The target is coproporphyrinogen III oxidase from Fusobacterium, possibly a single domain of it.

Target sequence: MLKHDFGIIGEKKEVFLEDNLILYMIDSFEWIKTLSGLEENVEKYGLNYHGITYFKGESITKLKNIILHWINIFSLGEDVIELRGMYYINSGKHSYGKYKKKYLIESLEKLVILCEKAEKENKIIKHWGI

Starting minibinder sequence: MSEEIYRMLIDEARKIGLPERHIEVLKRVVKRYGKEELEAMFDRIKSQGLSDEKALDFLVNSLANMEN

A model of the two together, with the target as the first chain:
Amino acid sequence: MLKHDFGIIGEKKEVFLEDNLILYMIDSFEWIKTLSGLEENVEKYGLNYHGITYFKGESITKLKNIILHWINIFSLGEDVIELRGMYYINSGKHSYGKYKKKYLIESLEKLVILCEKAEKENKIIKHWGI
Amino acid sequence: MSEEIYRMLIDEARKIGLPERHIEVLKRVVKRYGKEELEAMFDRIKSQGLSDEKALDFLVNSLANMEN
Repeated sequence: MLKHDFGIIGEKKEVFLEDNLILYMIDSFEWIKTLSGLEENVEKYGLNYHGITYFKGESITKLKNIILHWINIFSLGEDVIELRGMYYINSGKHSYGKYKKKYLIESLEKLVILCEKAEKENKIIKHWGI
Repeated sequence: MSEEIYRMLIDEARKIGLPERHIEVLKRVVKRYGKEELEAMFDRIKSQGLSDEKALDFLVNSLANMEN
């Protein structure tokens, strides 16, 4: 199953989130000012689904808070959560995945911890999409 | 002889029968990416365990949807 990587630049630890989970939340990431590059410092909003996204400073705090609210939302769900994924034009249908709620929340909690570390150490989070 | 990623994507789109309007979207979107970027996307999808065919199908659909 396809996953997105999040990590702190200069560190080896990575957090992986399911693509269906990213797609489910993706519109909420549009509220975050992000960077597409470090040297060119091109500012944008949201994730580069097919690319690299950088979060720094206040954008890390915003990401953390959005993920904390998603954790609360998913906590209201049943033990198994079905997430609608990418739309396949040829079939006219979305892909769907069924996930244990605990698994989804644990992955989001790992991302919160990553954000907290990056905030504390004034570092940059790199997202690598599909 | 290796095939260019652009041709592979368009050929896959025609093979799976995407409507012409979606193929035209795909053509525009792939021009926004360089050959190397598209190859990296394809390789990254495959590195997560998808066959060449499934990776092409995913990428074609993802890119063809970008202007909907």

All structures and binding outcomes here are computed predictions of the interface, and none has been tested by experiment.

The first variant gives the binder histidine in place of Tyr6 and lysine in place of Arg21. Predicted binding is improved. These positions, in helices 1 and 2, have no lasting contact with the target before or after, so the contacts do not explain the gain. Both edits enter the parent sequence, the best design so far and the basis for subsequent variants.

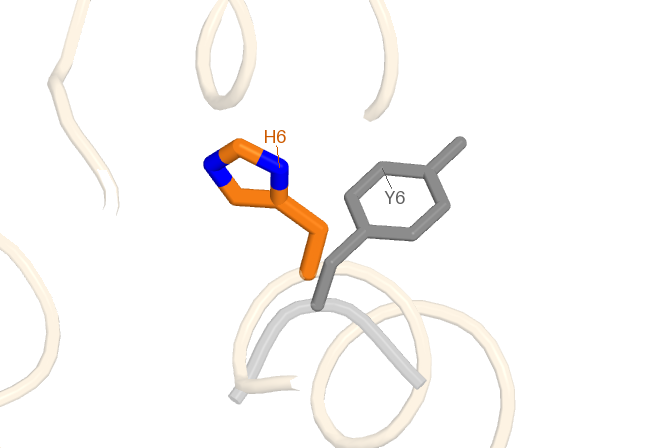
Histidine in place of Tyr6, with the old side chain gray and the new one orange; target residues, blue in close-ups, are too distant to appear. The close-ups each come from a single predicted structure, whose polar contacts are dashed; some don't hold up in repeat predictions, and the text doesn't count them.

Alanine in place of Met41, phenylalanine in place of Leu50 and asparagine in place of Phe58 give a large predicted loss. The variant cannot be placed reliably on the target. In the parent sequence, Met41 in helix 3 lies against the target's His50 and Ile130, while Phe58 in helix 4 covers its Leu2, Met86 and Ile130. The binder's loop residue Leu50 only grazes target Leu2. Removing so much nonpolar surface at 41 and 58 is a plausible cause. These edits are dropped, as are all that reduce predicted binding.

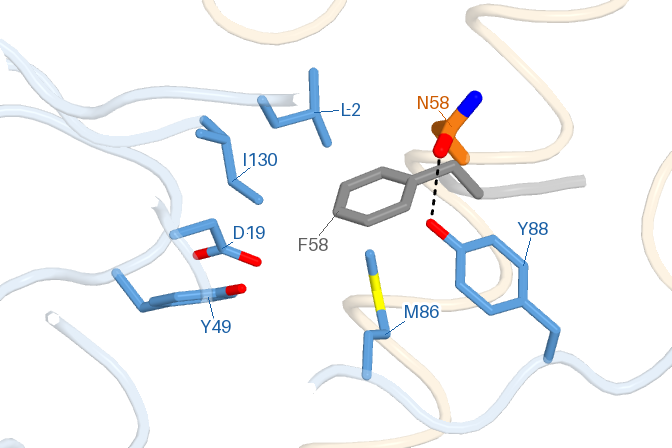
Asparagine in place of Phe58, near target Leu2, Met86 and Ile130.

The next variant has leucine in place of Ile45, phenylalanine in place of Met66 and glycine in place of Glu67, and predicted binding is reduced. Leu45 in helix 3 keeps the target's Leu2 but loses its Ile130. In helix 4, Phe66 trades target Tyr49 and His50 for Leu23 and Met86, while position 67 stays free of steady contacts. The binder's Arg44 also loses a hydrogen bond to the backbone of target Lys3, suggesting that the fit shifts beyond the edited sites.

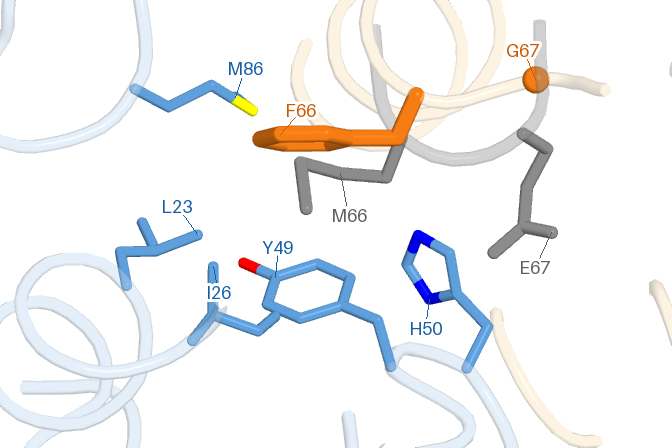
Phenylalanine in place of Met66 and glycine in place of Glu67, near target Leu23, Tyr49, His50 and Met86.

Valine in place of Arg44, with leucine in place of both Asn61 and Ser62, is expected to hurt greatly. No dependable binding mode emerges. From helix 3, Arg44 forms a salt bridge with the target's Asp5 and hydrogen bonds to the backbone of its Lys3, Trp128 and Gly129. From helix 4, Asn61 bonds to the backbone of target Ile89, and Ser62 to target His50. Hydrocarbon side chains can supply none of these bonds.

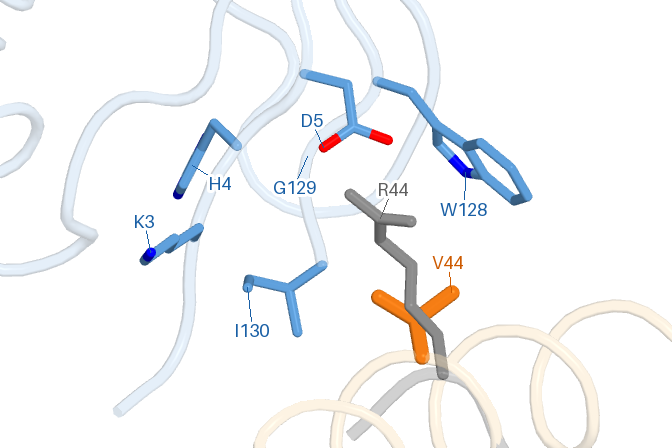
Valine in place of Arg44, overlaid on the parent's pose, near target Lys3, Asp5, Trp128 and Gly129.

With phenylalanine in place of Tyr33, isoleucine in place of Phe58 and glutamine in place of Leu63, predicted binding is sharply reduced. The binder's position becomes uncertain. Tyr33, in a loop, only brushes the target's His50, whereas Leu63 in helix 4 rests against it. Isoleucine keeps position 58 nonpolar but may lack the ring's reach across target Leu2, Met86 and Ile130, and glutamine makes position 63 polar.

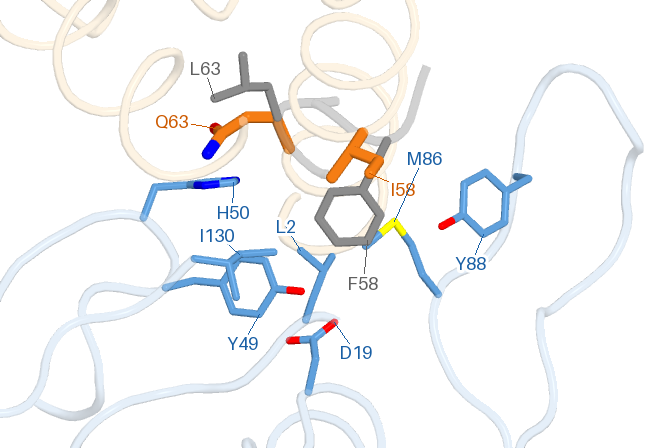
Isoleucine in place of Phe58 and glutamine in place of Leu63, near target Leu2, His50, Met86 and Ile130.

Glutamate in place of Arg44, glutamate in place of Asp57 and proline in place of Leu59 bring a large predicted loss. The complex has no well-defined arrangement. The binder's Asp57 and Leu59 have little contact to lose, but proline could disrupt helix 4, where both sit. Glutamate at 44 would also set a negative charge beside the target's Asp5, turning attraction into repulsion.

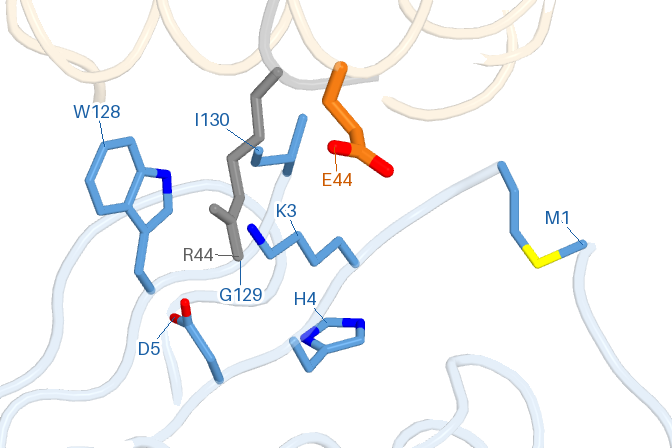
Glutamate in place of Arg44, near target Lys3, Asp5, Trp128 and Gly129.

Another variant carries histidine in place of Arg44, aspartate in place of Asn61 and glycine in place of Leu63. Predicted binding is greatly reduced, and no reliable complex is found. Histidine is shorter than arginine and mostly uncharged, so it probably cannot span the same partners. Aspartate lacks asparagine's hydrogen-bond donor, and glycine removes the side chain that meets the target's His50.

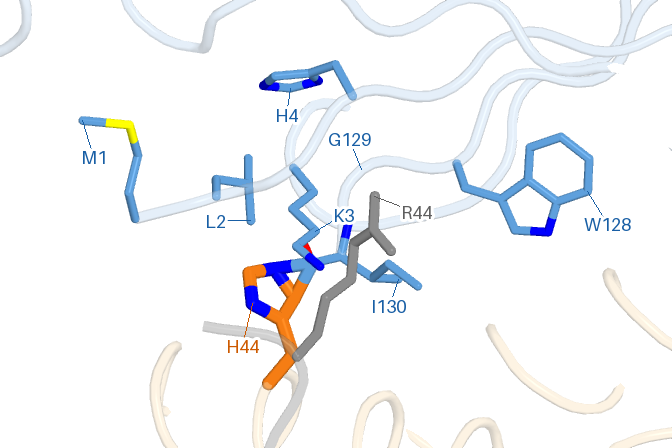
Histidine in place of Arg44, near target Lys3, Trp128 and Gly129.

Glutamate in place of Tyr33, lysine in place of Glu39 and phenylalanine in place of Met66 are together expected to hurt. Position 33 gives up its faint contact with the target's His50, and position 39 in helix 3 stays clear of the interface. Phe66 meets target Leu23, Tyr49 and Met86 but leaves His50. The bond from Arg44 to target Lys3 disappears, as does the contact of Ile45 with target Leu2. Both variants with Phe66 lose that bond, hinting that the rigid ring displaces the binder.

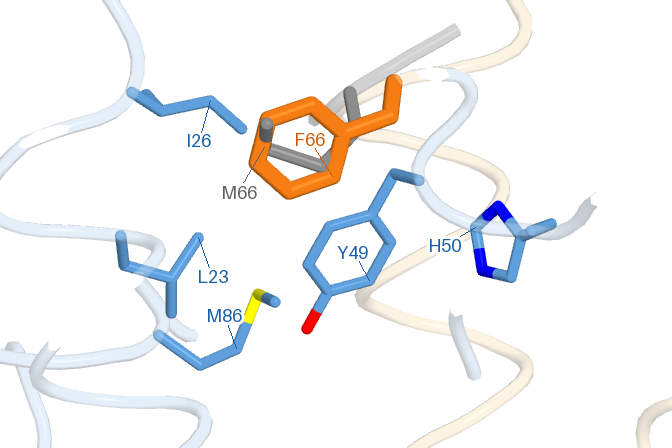
Phenylalanine in place of Met66, near target Leu23, Tyr49, His50 and Met86.

Lysine in place of Asn61 and alanine in place of Met66 produce a large predicted loss. The binder finds no settled position. Lysine replaces a compact amide, which lies against the target's Tyr88 and bonds to its Ile89 backbone, with a long charged chain. Alanine is probably too short to reach target Tyr49 and His50. Either edit could be responsible.

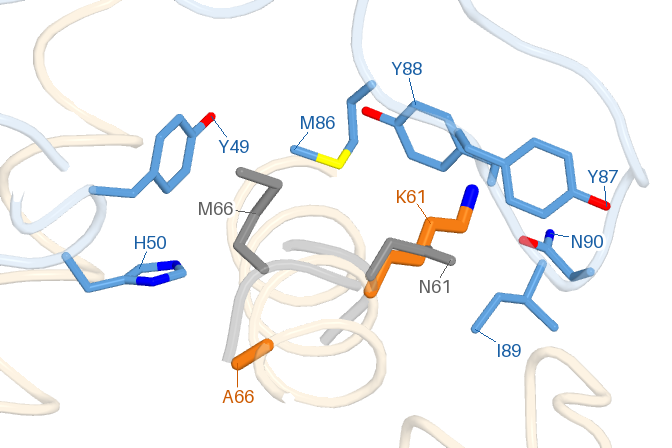
Lysine in place of Asn61 and alanine in place of Met66, overlaid on the parent's pose, near target Tyr49, His50, Tyr88 and Ile89.

Predicted binding is greatly reduced by glutamine in place of Arg44, alanine in place of Ile45 and phenylalanine in place of Ala64. Gln44 keeps the backbone bond to the target's Gly129 but loses those to Lys3 and Trp128, along with the salt bridge to Asp5. Ala45 hardly reaches target Leu2. In helix 4, Phe64 gains contact with target Ile89, although the binder's His22 loses it. The added packing apparently cannot offset the weakened hold of helix 3.

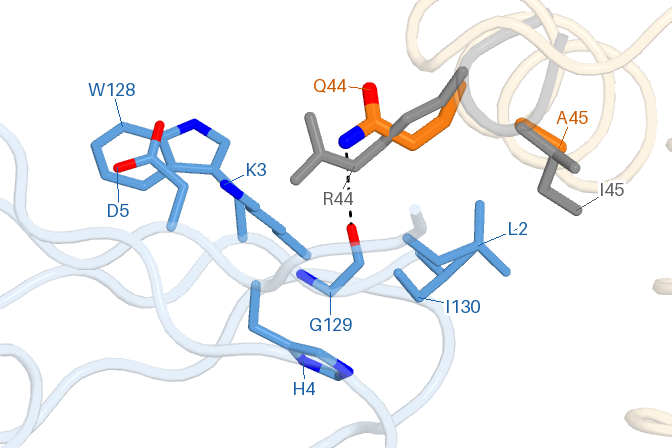
Glutamine in place of Arg44 and alanine in place of Ile45, near target Leu2, Asp5, Gly129 and Ile130.

Next come tyrosine in place of Ser62 and glutamine in place of Met66, with a large predicted loss. The docking becomes unreliable. The small Ser62 fits against the target's Met86 while bonding to its His50, so a bulky ring may have no room there. Glutamine resembles methionine in length but is a more polar partner for target Tyr49 and His50.

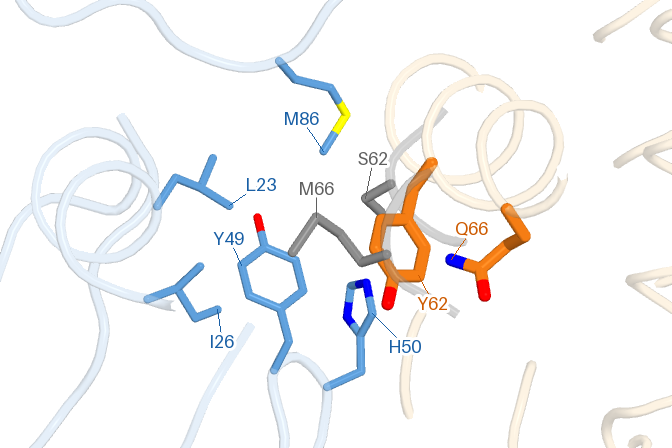
Tyrosine in place of Ser62 and glutamine in place of Met66, near target Tyr49, His50 and Met86.

Arginine in place of Leu18, threonine in place of Met41 and glycine in place of Arg44 are expected to hurt severely. No trustworthy placement results. The edit at 18, in the loop after helix 1, would bring a charge to the target's nonpolar Ile89. Threonine shortens the side chain facing target His50 and Ile130, and glycine erases the whole side-chain network of Arg44.

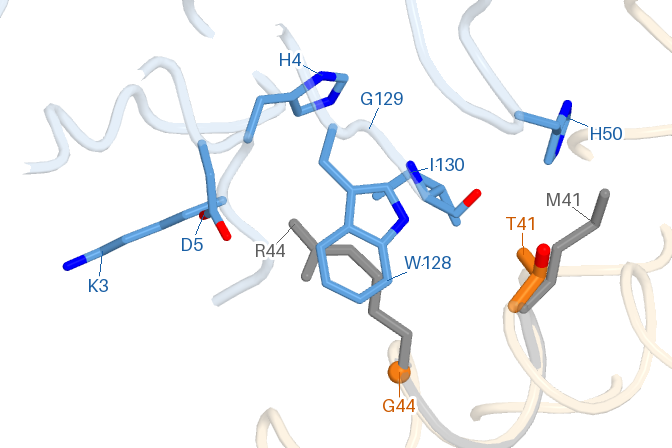
Glycine in place of Arg44 and threonine in place of Met41, overlaid on the parent's pose, near target Asp5, His50 and Ile130.

With aspartate in place of Asn61, arginine in place of Ser62 and tryptophan in place of Asn65, predicted binding is greatly reduced. The binding mode is unresolved. All three original side chains form hydrogen bonds from helix 4, with Asn65 reaching the backbone of the target's Tyr87. The replacements probably both upset these bonds and crowd a closely fitted face.

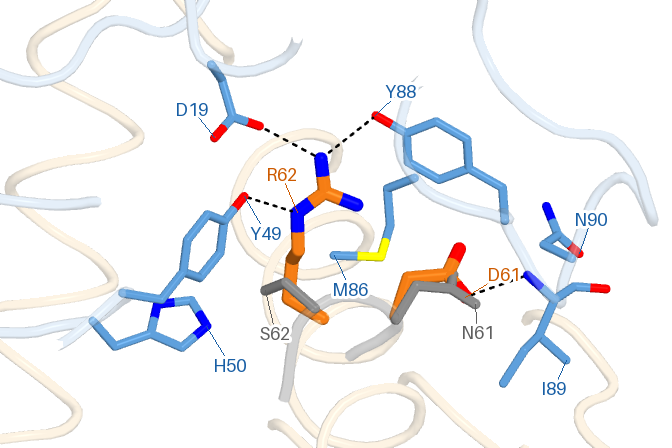
Arginine in place of Ser62 and aspartate in place of Asn61, near target His50, Met86, Tyr88 and Ile89.

Tyrosine in place of Phe58, glutamine in place of Asn61 and leucine in place of Ala64 give a predicted gain. Tyr58 loses the target's Ile130 but stays against Leu2 and Met86, and its hydroxyl adds hydrogen bonds to Asp19 and Tyr49. Gln61 retains its contact with target Tyr88 and its bond to the Ile89 backbone, and now also bonds to Asn90. Leu64 makes firm contact with target Ile89, which alanine scarcely reaches. Each edit extends a side chain while largely preserving its chemistry, though their contributions cannot be separated. All three join the parent sequence.

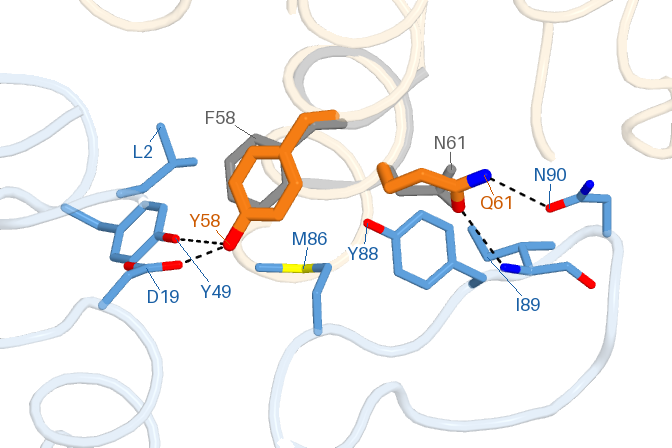
Tyrosine in place of Phe58 and glutamine in place of Asn61, near target Asp19, Tyr49, Ile89 and Asn90.

The following variant has isoleucine in place of Leu18, leucine in place of Ile45 and asparagine in place of Asp57. Predicted binding is improved. The edited positions keep their target partners: Ile89 and Asn90 for 18, Leu2 and Ile130 for 45, and, faintly, Tyr88 for 57. Elsewhere, the backbone of the binder's Ile16 bonds to target Asn90, its Leu50 settles against target Leu2, and its Met66 reaches target Leu23. This suggests a subtle adjustment of the overall fit. Leu45 also appears in an earlier variant with a predicted loss, so that result need not count against leucine itself. The parent sequence takes all three edits.

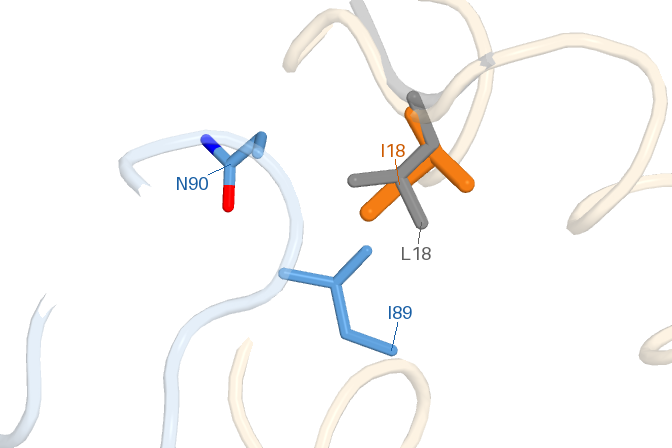
Isoleucine in place of Leu18, near target Ile89 and Asn90.

Methionine in place of Leu50, lysine in place of Tyr58 and phenylalanine in place of Glu67 cause a large predicted loss. Met50 still meets the target's Leu2. Lys58 keeps target Leu2 and Met86 and forms a salt bridge with Asp19, but gives up the bond to Tyr49. In the terminal loop, Glu67 of the parent sequence now bonds to target His50, whereas Phe67 makes no steady contact. Arg44 also loses its bond to target Lys3. A new salt bridge thus does not guarantee a better predicted interface.

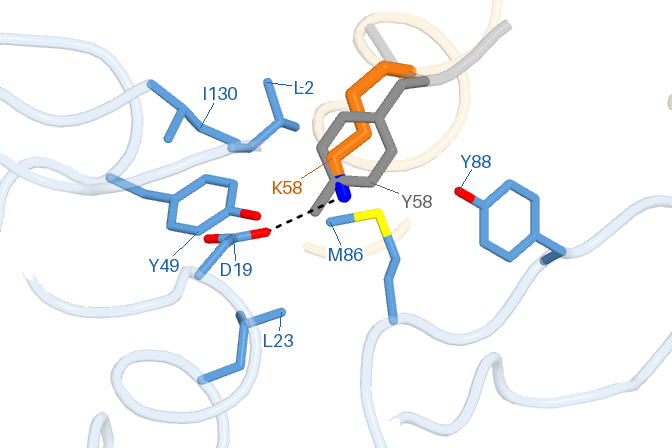
Lysine in place of Tyr58, near target Leu2, Asp19, Tyr49 and Met86.

Asparagine in place of Leu50, aspartate in place of Gln61 and phenylalanine in place of Leu64 are expected to hurt substantially. The polar Asn50 largely withdraws from the target's Leu2. The shorter Asp61 keeps target Tyr88 and a backbone bond to Ile89 but loses Met86 and Asn90. Phe64 touches target Ile89, while the binder's His22 again loses that contact, so the ring may crowd its neighbor.

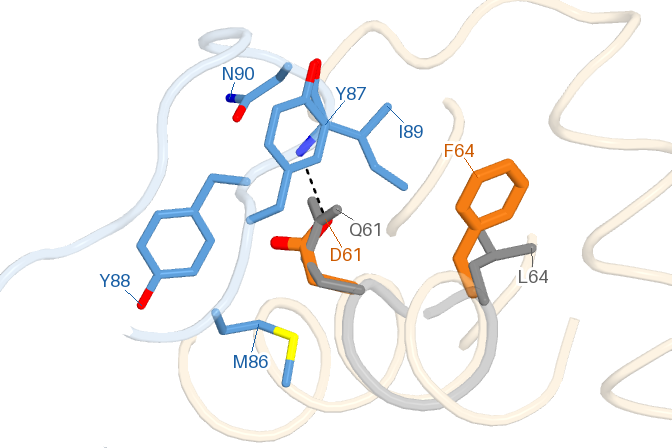
Aspartate in place of Gln61 and phenylalanine in place of Leu64, near target Met86, Ile89 and Asn90.

Arginine in place of Met41 and tryptophan in place of Leu45 leave predicted binding greatly reduced. Arg41 keeps the target's His50 but loses its Ile130. Trp45 meets the same target residues as leucine, Leu2 and Ile130, yet the adjacent Arg44 loses its bond to target Lys3 and its packing against Gly129. The larger side chains may push helix 3 out of position.

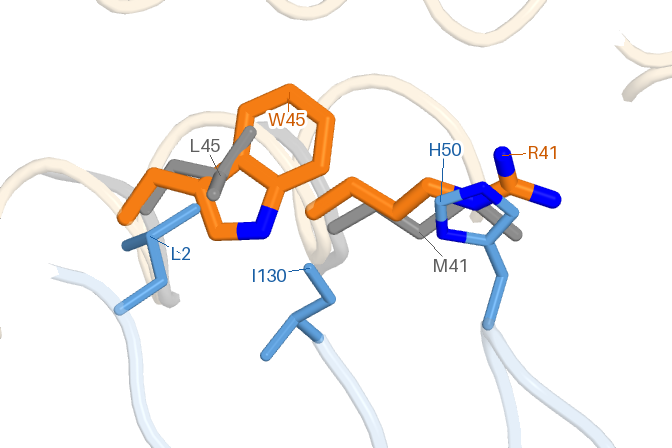
Tryptophan in place of Leu45 and arginine in place of Met41, near target Leu2, His50 and Ile130.

Valine in place of Met41, serine in place of Arg44 and tryptophan in place of Leu64 yield a large predicted loss. Val41 touches the target's His50 but no longer its Ile130. Ser44 loses the salt bridge and all of arginine's backbone bonds, merely grazing target Ile130. Trp64 stays on target Ile89, but the binder's Ile16 and Glu67 lose their bonds to target Asn90 and His50. The loss of arginine is a likely contributor, although no variant isolates it.

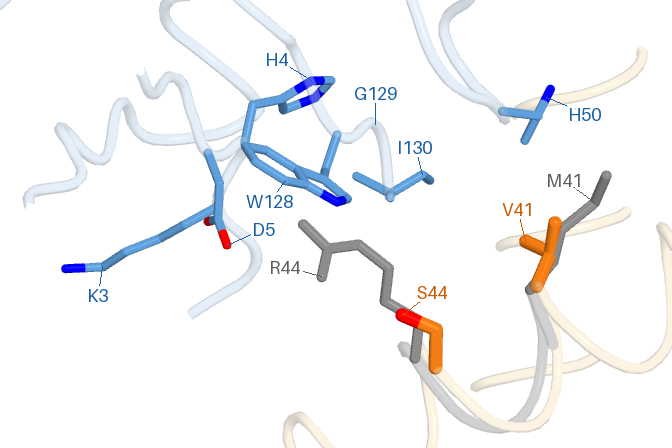
Serine in place of Arg44 and valine in place of Met41, near target Asp5, His50 and Ile130.

The best design overall is the parent sequence carrying His6, Ile18, Lys21, Leu45, Asn57, Tyr58, Gln61 and Leu64. Its interface is confidently modelled, and its predicted binding is greatly improved over the start.

Final minibinder sequence: MSEEIHRMLIDEARKIGIPEKHIEVLKRVVKRYGKEELEAMFDRLKSQGLSDEKALNYLVQSLLNMEN

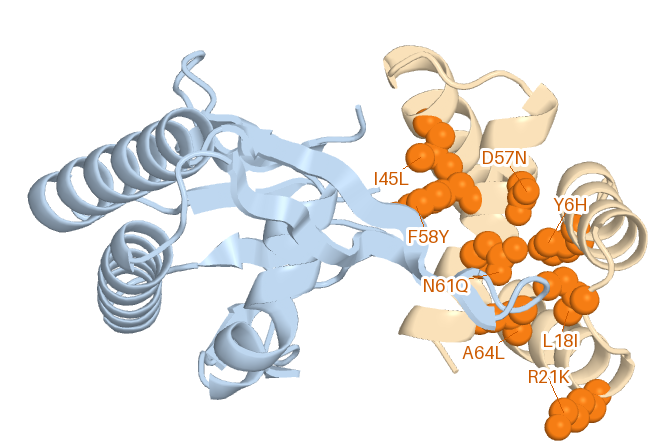
The final complex, with the target pale blue, the binder pale orange and the side chains that differ from the start as orange spheres.

Against this target, the predictions favor a binder anchored by helices 3 and 4. Helix 3 needs Arg44, whose long, positive side chain links the target's Asp5 with the backbone of its Lys3, Trp128 and Gly129. Around it, Met41, Leu45 and the loop residue Leu50 supply moderately sized nonpolar side chains for target Leu2, His50 and Ile130, while Gln48 adds a bond to the target's Lys3 backbone.

In helix 4, the predictions favor an aromatic ring at 58, with tyrosine able to bond to target Asp19 and Tyr49. They also favor neutral amides at 61 and 65 for the target segment from Tyr87 to Asn90, and a small serine at 62. Leu63, the flexible Met66 and the following Glu67 gather around target His50, while Ile18, His22 and Leu64 surround target Ile89.

The edits to avoid, with the caution that each is tested only alongside others, are any replacement of Arg44, loss of the ring at 58, charge at 61, and bulky side chains at 62 or aromatic ones at 45, 64 and 66. Predicted gains at this interface come with modest changes that preserve the existing hydrogen bonds and extend the fit around them.